# Nanobody mutations against a DUF1801 domain-containing protein

Target, a DUF1801 domain-containing protein from Gammaproteobacteria: MEQITIRIDWKLKSPNNYFLFFNCQTKLIDTFRELHDGKLAFQGNRAIVLNLTEPLPKAPIKQCLELALTYQQRKHLPLLGA

Starting nanobody (VHH): DVQLVESGGGLVQAGGSLRVSCAASGRTFLIATVGWFRQAPGKEREFVAAIIVMLDSTYYADSVKGRFTISRDSAKNTVYLQMNSLKPEDTAVYYCAADSSIPLRRIPRVGFYAYWGQGTQVTVSS

Folding the sequences together gives this model.
Amino acid sequence: MEQITIRIDWKLKSPNNYFLFFNCQTKLIDTFRELHDGKLAFQGNRAIVLNLTEPLPKAPIKQCLELALTYQQRKHLPLLGA
Amino acid sequence: DVQLVESGGGLVQAGGSLRVSCAASGRTFLIATVGWFRQAPGKEREFVAAIIVMLDSTYYADSVKGRFTISRDSAKNTVYLQMNSLKPEDTAVYYCAADSSIPLRRIPRVGFYAYWGQGTQVTVSS
Repeated sequence: MEQITIRIDWKLKSPNNYFLFFNCQTKLIDTFRELHDGKLAFQGNRAIVLNLTEPLPKAPIKQCLELALTYQQRKHLPLLGA
Repeated sequence: DVQLVESGGGLVQAGGSLRVSCAASGRTFLIATVGWFRQAPGKEREFVAAIIVMLDSTYYADSVKGRFTISRDSAKNTVYLQMNSLKPEDTAVYYCAADSSIPLRRIPRVGFYAYWGQGTQVTVSS
């Protein structure tokens, strides 16, 4: 069926956070870290970390999602063409 | 851990309008994609419309484009389907569905969605 690219998840041990998981075999998280240092929090090479008690930082998140959804067309560009 | 409840169905004359609602409860922050599907008697459940929550991107089946509008109210954890210029062939049970994934392709099939409501009947008389 359709390949899942991006997934929201939550961990009981961290009840105030939720996560956007991305494919760890891509340069997505490394790119997002470069583009949005200081605006987004990250965990390892797999996740953006979000806080349930804070508003979603919509603009940086939208950019990250769009880069992830178009990754195959962009993967050879510096910073995925951003 | 996510529950969906549809409401707003009813009987309406052809050419009329109706808005159906999908209220989400539980761990609603897990909802990444919401879709509307419909099923007429003796037919398979078919895609109507979808919204990707974080992008506010909307998608429609060709048969409803220009007539139906999907929208959401994040404060109420509710997704709406505004149905205008209704036709008898729009008669169906309308189902709300949700998933915690964003699909690679823009029109995901029924099996993509993990959470489903019970449905709301929409009947369009000629």

Residues are numbered sequentially along each chain, without an antibody numbering scheme. The site combines an extended stretch near the target's N-terminus (Q3 to W10) with a largely hydrophobic surface formed by its Y18, L20, L52, L56 and the helix carrying K62, L65 and L69. In the starting binder, CDR1 lies against target I8, D9, W10, Y18 and L52, while CDR2 meets L20, L56 and the helix. CDR3 runs alongside the extended stretch, with backbone hydrogen bonds from binder S100 to target I8 and from binder I102 to target I6.

All structures and outcomes here are computed rather than measured, and real binding may differ. Each mutant is made from, and compared with, the incumbent, meaning the best design so far. Mutations carry forward only when a mutant replaces it.

Mutant 1. Once M to F at position 54 and D to E at position 56 are introduced in CDR2, the binder is predicted to bind more weakly. F54 keeps the methionine's contacts with target L20, L56 and L65 and adds I8, while binder E56 only grazes target K58. The contacts do not explain the loss, though a rigid ring may fit less comfortably than flexible methionine.

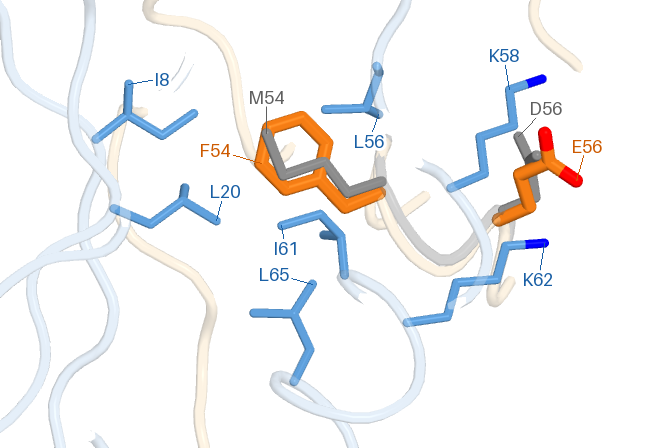
M to F at 54 and D to E at 56 near target I8, L20, L56, K58 and L65, with old side chains gray, new ones orange and target residues blue. Here and below, any dashes link polar atoms that lie close in one sampled model; only those that persist from model to model count as bonds in the text.

Mutant 2. Under S to E at position 101 and R to D at position 105, both in CDR3, predicted affinity moves upward. E101 rests against target R7, which serine only brushed, and D105 hydrogen-bonds to target Q3, where arginine had no steady partner. Binder L104 trades target Q3 for L69, and binder I102 loses L65. A more acidic loop plausibly suits the nearby R7, although either mutation could be responsible. This mutant becomes the incumbent.

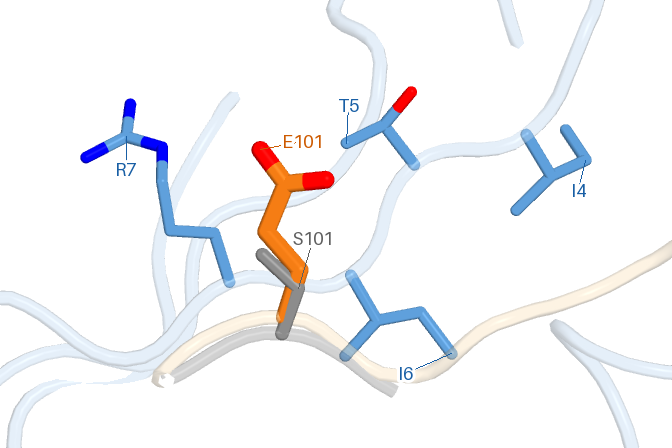
S to E at 101 beside target T5, I6 and R7.

Mutant 3. For the variant with L to G at position 30 and M to F at position 54, the modelled interface binds far worse. No reliable pose emerges, so the new contacts are unknown. Glycine removes the CDR1 side chain that covered target I8 and D9, which may compound any cost of F54.

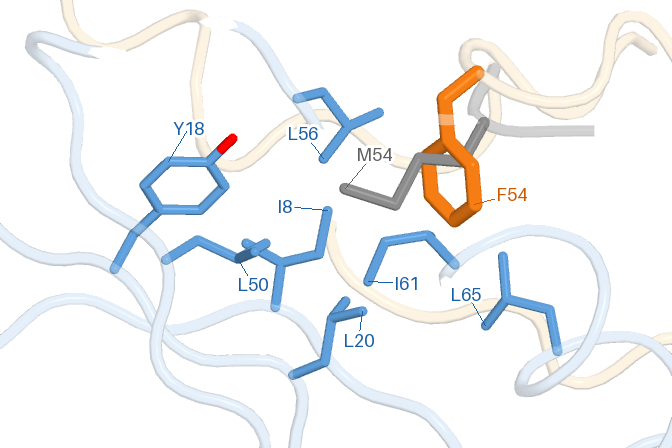
M to F at 54, overlaid on the earlier design's pose, among target L20, L56 and L65.

Mutant 4. Carrying P to N at position 103 and L to V at position 104, the binder is expected to interact more strongly than the incumbent does. N103 hydrogen-bonds to target T5, whereas proline made no steady contact. The shorter V104 gives up target I4 and barely reaches L69. The new polar bond may outweigh the lost packing, but the mutations are not tested separately. This mutant becomes the incumbent.

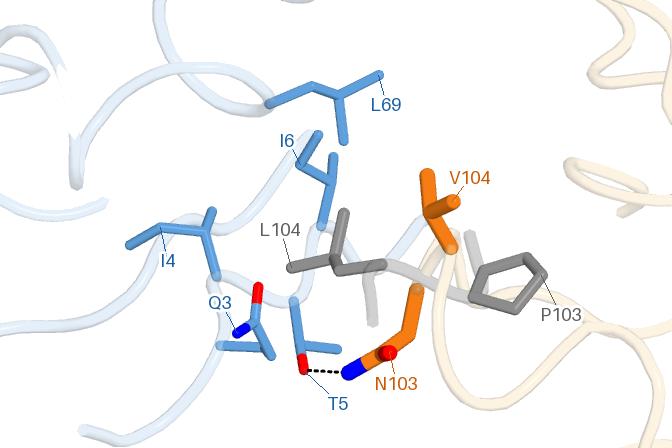
P to N at 103 and L to V at 104 with target I4, T5 and L69.

Mutant 5. The substitutions F to L at position 29 and S to R at position 100 reduce predicted affinity. L29 holds target Y18 and L52 but loses W10. R100 keeps the backbone bond to target I8, adds another hydrogen bond there and forms a salt bridge with D9, but brings its positive charge close to R7. Repulsion and lost aromatic packing could each offset the gains.

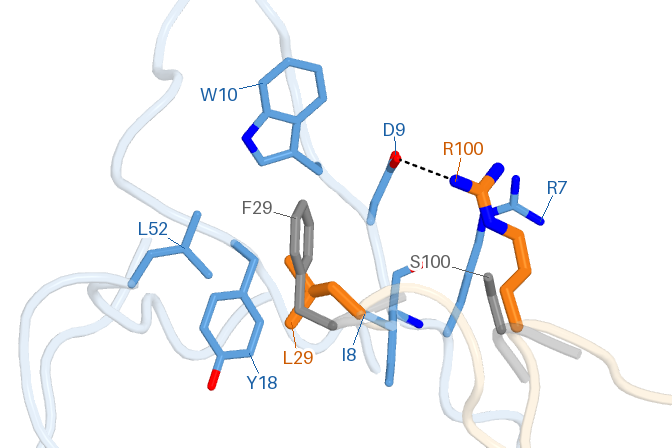
F to L at 29 and S to R at 100 near target R7, D9, W10 and Y18.

Mutant 6. With F to K at position 29 and I to A at position 102, the binder becomes much weaker in the prediction. K29 retains only target L52, losing both W10 and Y18. A102 keeps the backbone bond to target I6 but no longer packs against it. Binder N103 gains packing on target T5, and binder D105 leaves Q3. Thinning two hydrophobic contact areas at once probably explains the drop.

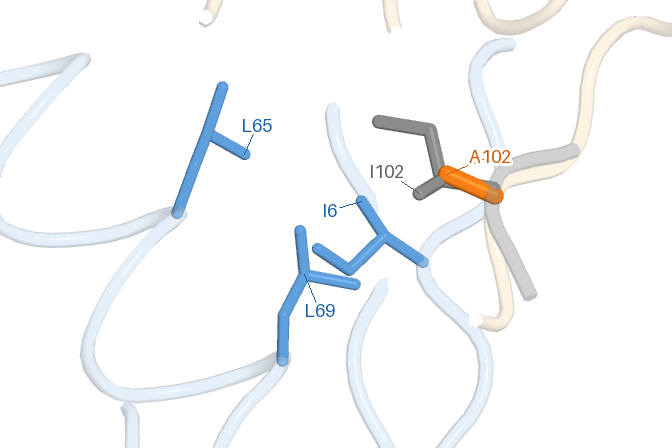
I to A at 102 beside target I6, L65 and L69.

Mutant 7. Under L to I at position 55 and I to E at position 102, computed affinity falls steeply. The model finds no dependable pose. A carboxylate is likely a poor partner for target I6, and isoleucine may not reproduce leucine's fit against target K62 and L65.

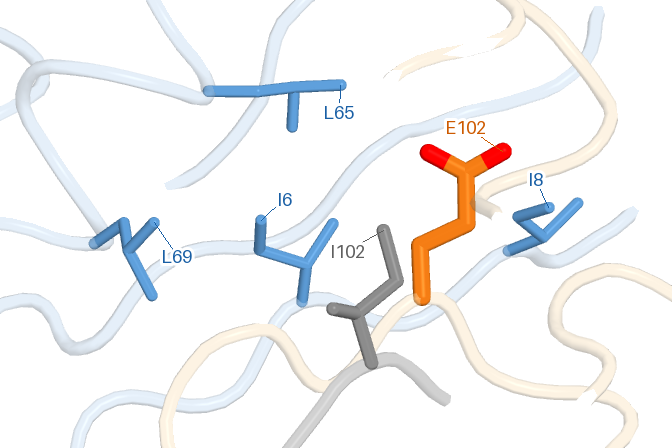
I to E at 102 with target I6, I8, L65 and L69.

Mutant 8. For the variant with F to Y at position 29 and S to N at position 100, the interface is predicted to bind about the same. Y29 preserves the contacts with target W10, Y18 and L52, suggesting that either aromatic ring serves. N100 keeps the backbone pairing with target I8 and adds a hydrogen bond to that backbone, without evident benefit. The incumbent stays.

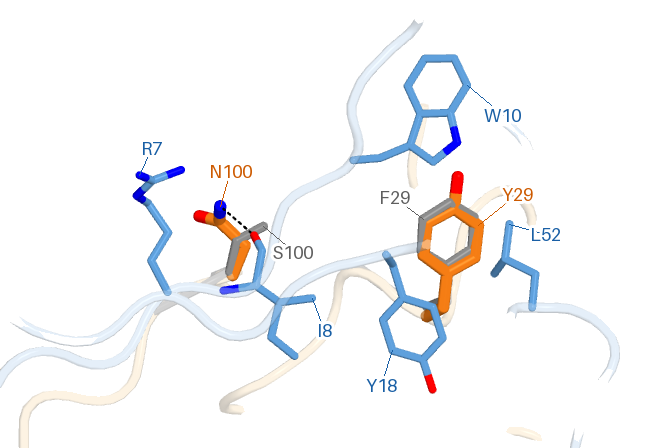
F to Y at 29 and S to N at 100 near target I8, W10, Y18 and L52.

Mutant 9. Carrying I to L at position 31 and D to Q at position 105, the binder forms a modelled interaction that roughly matches the incumbent's. Either residue at 31 only skims target I8. Q105 still lies against target Q3 and adds a hydrogen bond involving backbone, so a negative charge seems dispensable here. The incumbent stays.

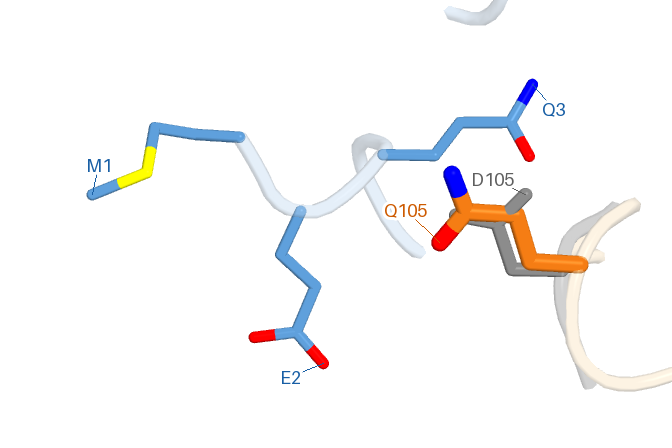
D to Q at 105 beside target M1, E2 and Q3.

Mutant 10. The substitutions I to E at position 52 and S to A at position 100 lower expected affinity. Binder E52 loses the isoleucine's faint contact with target L69, which binder I102 now reaches. A100 keeps its backbone bond and also packs against target I8. Little contact is lost, so the cost may come from placing a charge near a hydrophobic surface.

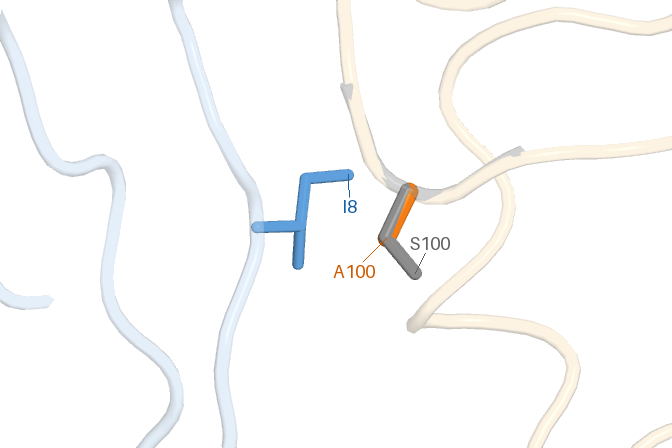
S to A at 100 next to target I8.

Mutant 11. Once L to F at position 30 and L to R at position 55 are introduced, the model predicts a weaker binder. F30 adds target W10 to the leucine's I8 and D9. R55 leaves target K62, lies against L65 and L69, and forms a salt bridge with E66. Binder M54 shifts from target L65 to I61, so the new contacts may come at the expense of CDR2's fit.

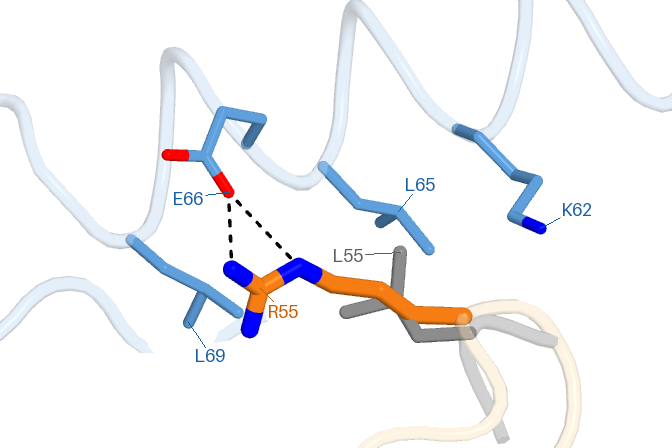
L to R at 55 against target K62, L65, E66 and L69.

Mutant 12. Under L to D at position 55 and E to H at position 101, predicted affinity moves sharply downward. D55 keeps target L65 but loses K62, and binder M54 again swaps L65 for I61. H101 touches target T5 and R7, as the glutamate does in the incumbent, but lacks its negative charge. Both an acid beside L65 and a poorer charge match with R7 may contribute.

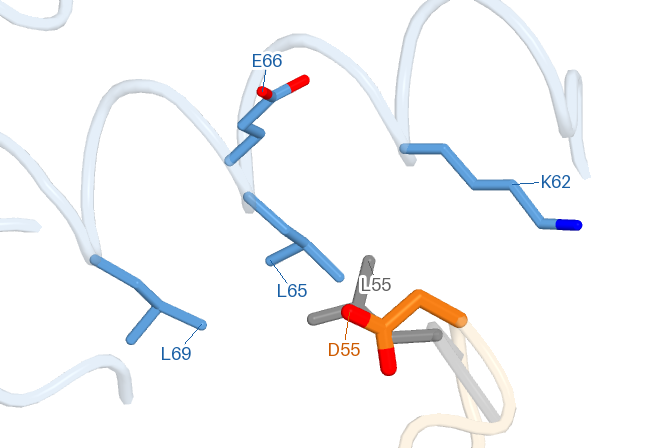
L to D at 55 beside target K62, L65, E66 and L69.

Mutant 13. For the variant with F to M at position 29 and L to D at position 55, the computed interface binds far worse. M29 reaches only target L52, abandoning W10 and Y18. D55 touches both target K62 and L65 but forms no salt bridge, and binder M54 moves from L65 to I61. Both positions appear to lose useful hydrophobic cover.

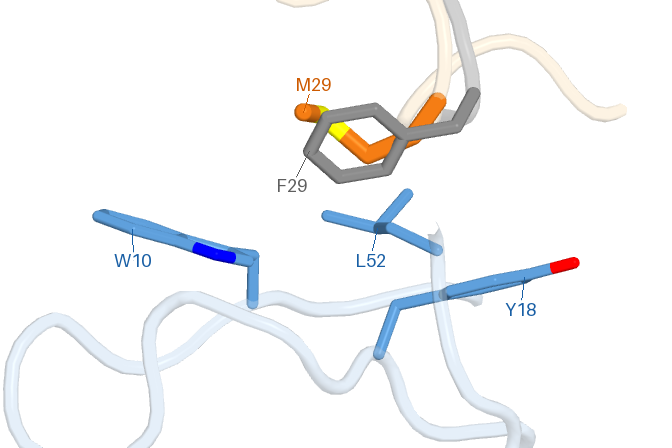
F to M at 29 facing target W10, Y18 and L52.

Mutant 14. Carrying N to P at position 103 and D to V at position 105, the binder is predicted to interact far more weakly than the incumbent. The hydrogen bond to target T5 disappears, and both new residues merely brush Q3. This fits a preference for polar side chains along this part of the target, and proline may also constrain the loop.

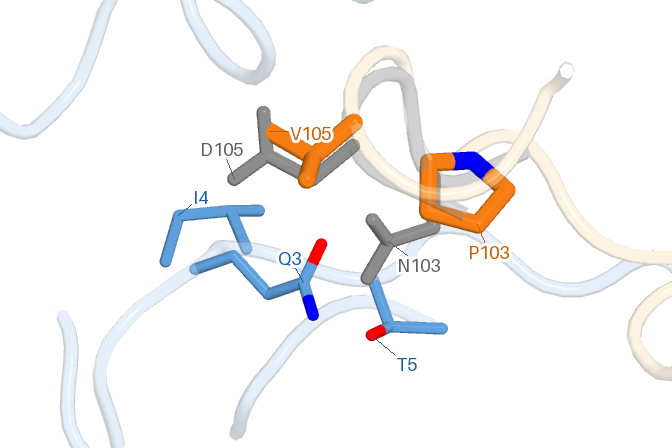
N to P at 103 and D to V at 105 near target Q3, I4 and T5.

Mutant 15. The substitutions F to L at position 29 and L to V at position 55 greatly reduce modelled affinity. L29 again misses target W10, and binder R27 loses it too, so neither covers the tryptophan. V55 still meets target K62 and L65, though its shorter side chain may pack less fully.

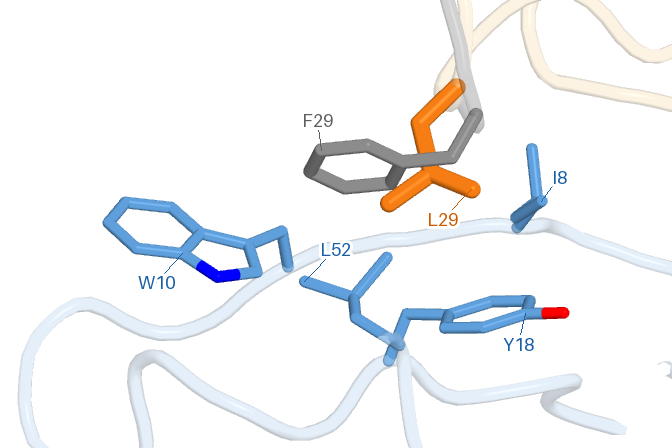
F to L at 29 with target I8, W10, Y18 and L52.

Mutant 16. With R to G at position 27 and L to R at position 30, the binder is expected to be weaker. G27 has no side chain to lay against target W10. R30 only grazes target I8 and W10, losing the leucine's packing on I8 and D9 without forming a salt bridge. CDR1 probably suffers from its looser grip.

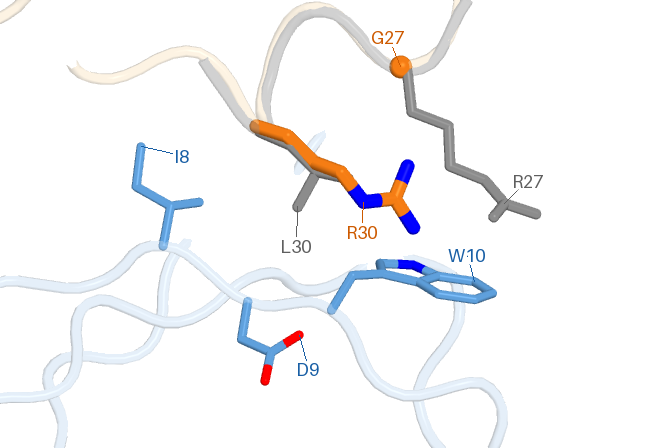
R to G at 27 and L to R at 30 near target I8, D9 and W10.

Mutant 17. Under S to G at position 100 and I to V at position 102, predicted affinity drops a long way. The backbone bonds to target I8 and I6 both persist, and V102 still packs against I6. The contacts do not explain the loss, though glycine may loosen the loop and valine buries less surface.

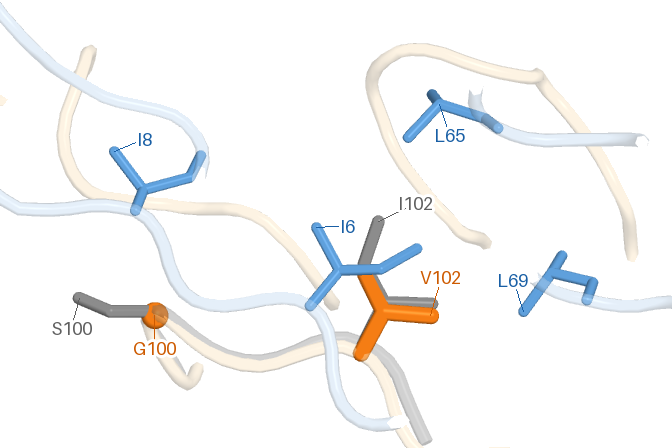
S to G at 100 and I to V at 102 alongside target I6 and I8.

The best design overall is mutant 4, which has a confidently modelled interface and is predicted to bind far better than the start. It carries four CDR3 mutations: S to E at 101, P to N at 103, L to V at 104 and R to D at 105.

Its sequence is: DVQLVESGGGLVQAGGSLRVSCAASGRTFLIATVGWFRQAPGKEREFVAAIIVMLDSTYYADSVKGRFTISRDSAKNTVYLQMNSLKPEDTAVYYCAADSEINVDRIPRVGFYAYWGQGTQVTVSS

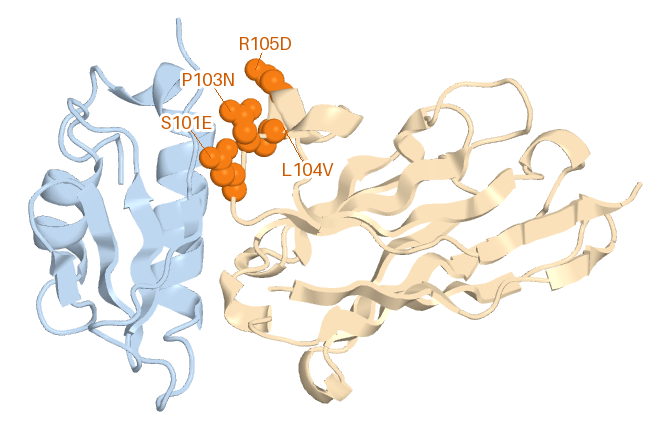
The final complex, with the target pale blue, the binder pale orange and the side chains that differ from the start as orange spheres.

Because mutations come in pairs, preferences at single positions are inferences. The predictions favor a CDR3 whose backbone pairs with target I8 and I6, with serine or asparagine at binder position 100 and isoleucine at 102. Around that core they favor polar side chains: glutamate at 101 beside target R7, asparagine at 103 for T5, and aspartate or glutamine at 105 for Q3.

In CDR1 they favor phenylalanine or tyrosine at 29 to span target W10, Y18 and L52, supported by binder R27 on W10 and binder L30 on I8 and D9. In CDR2 they favor keeping M54 and L55 against the hydrophobic surface around target L65. The changes to avoid are a non-aromatic residue at 29, charges at 30, 52, 55 or 102, and shrinking the side chains that carry the interface. Extra contacts, even salt bridges, do not by themselves improve predicted binding.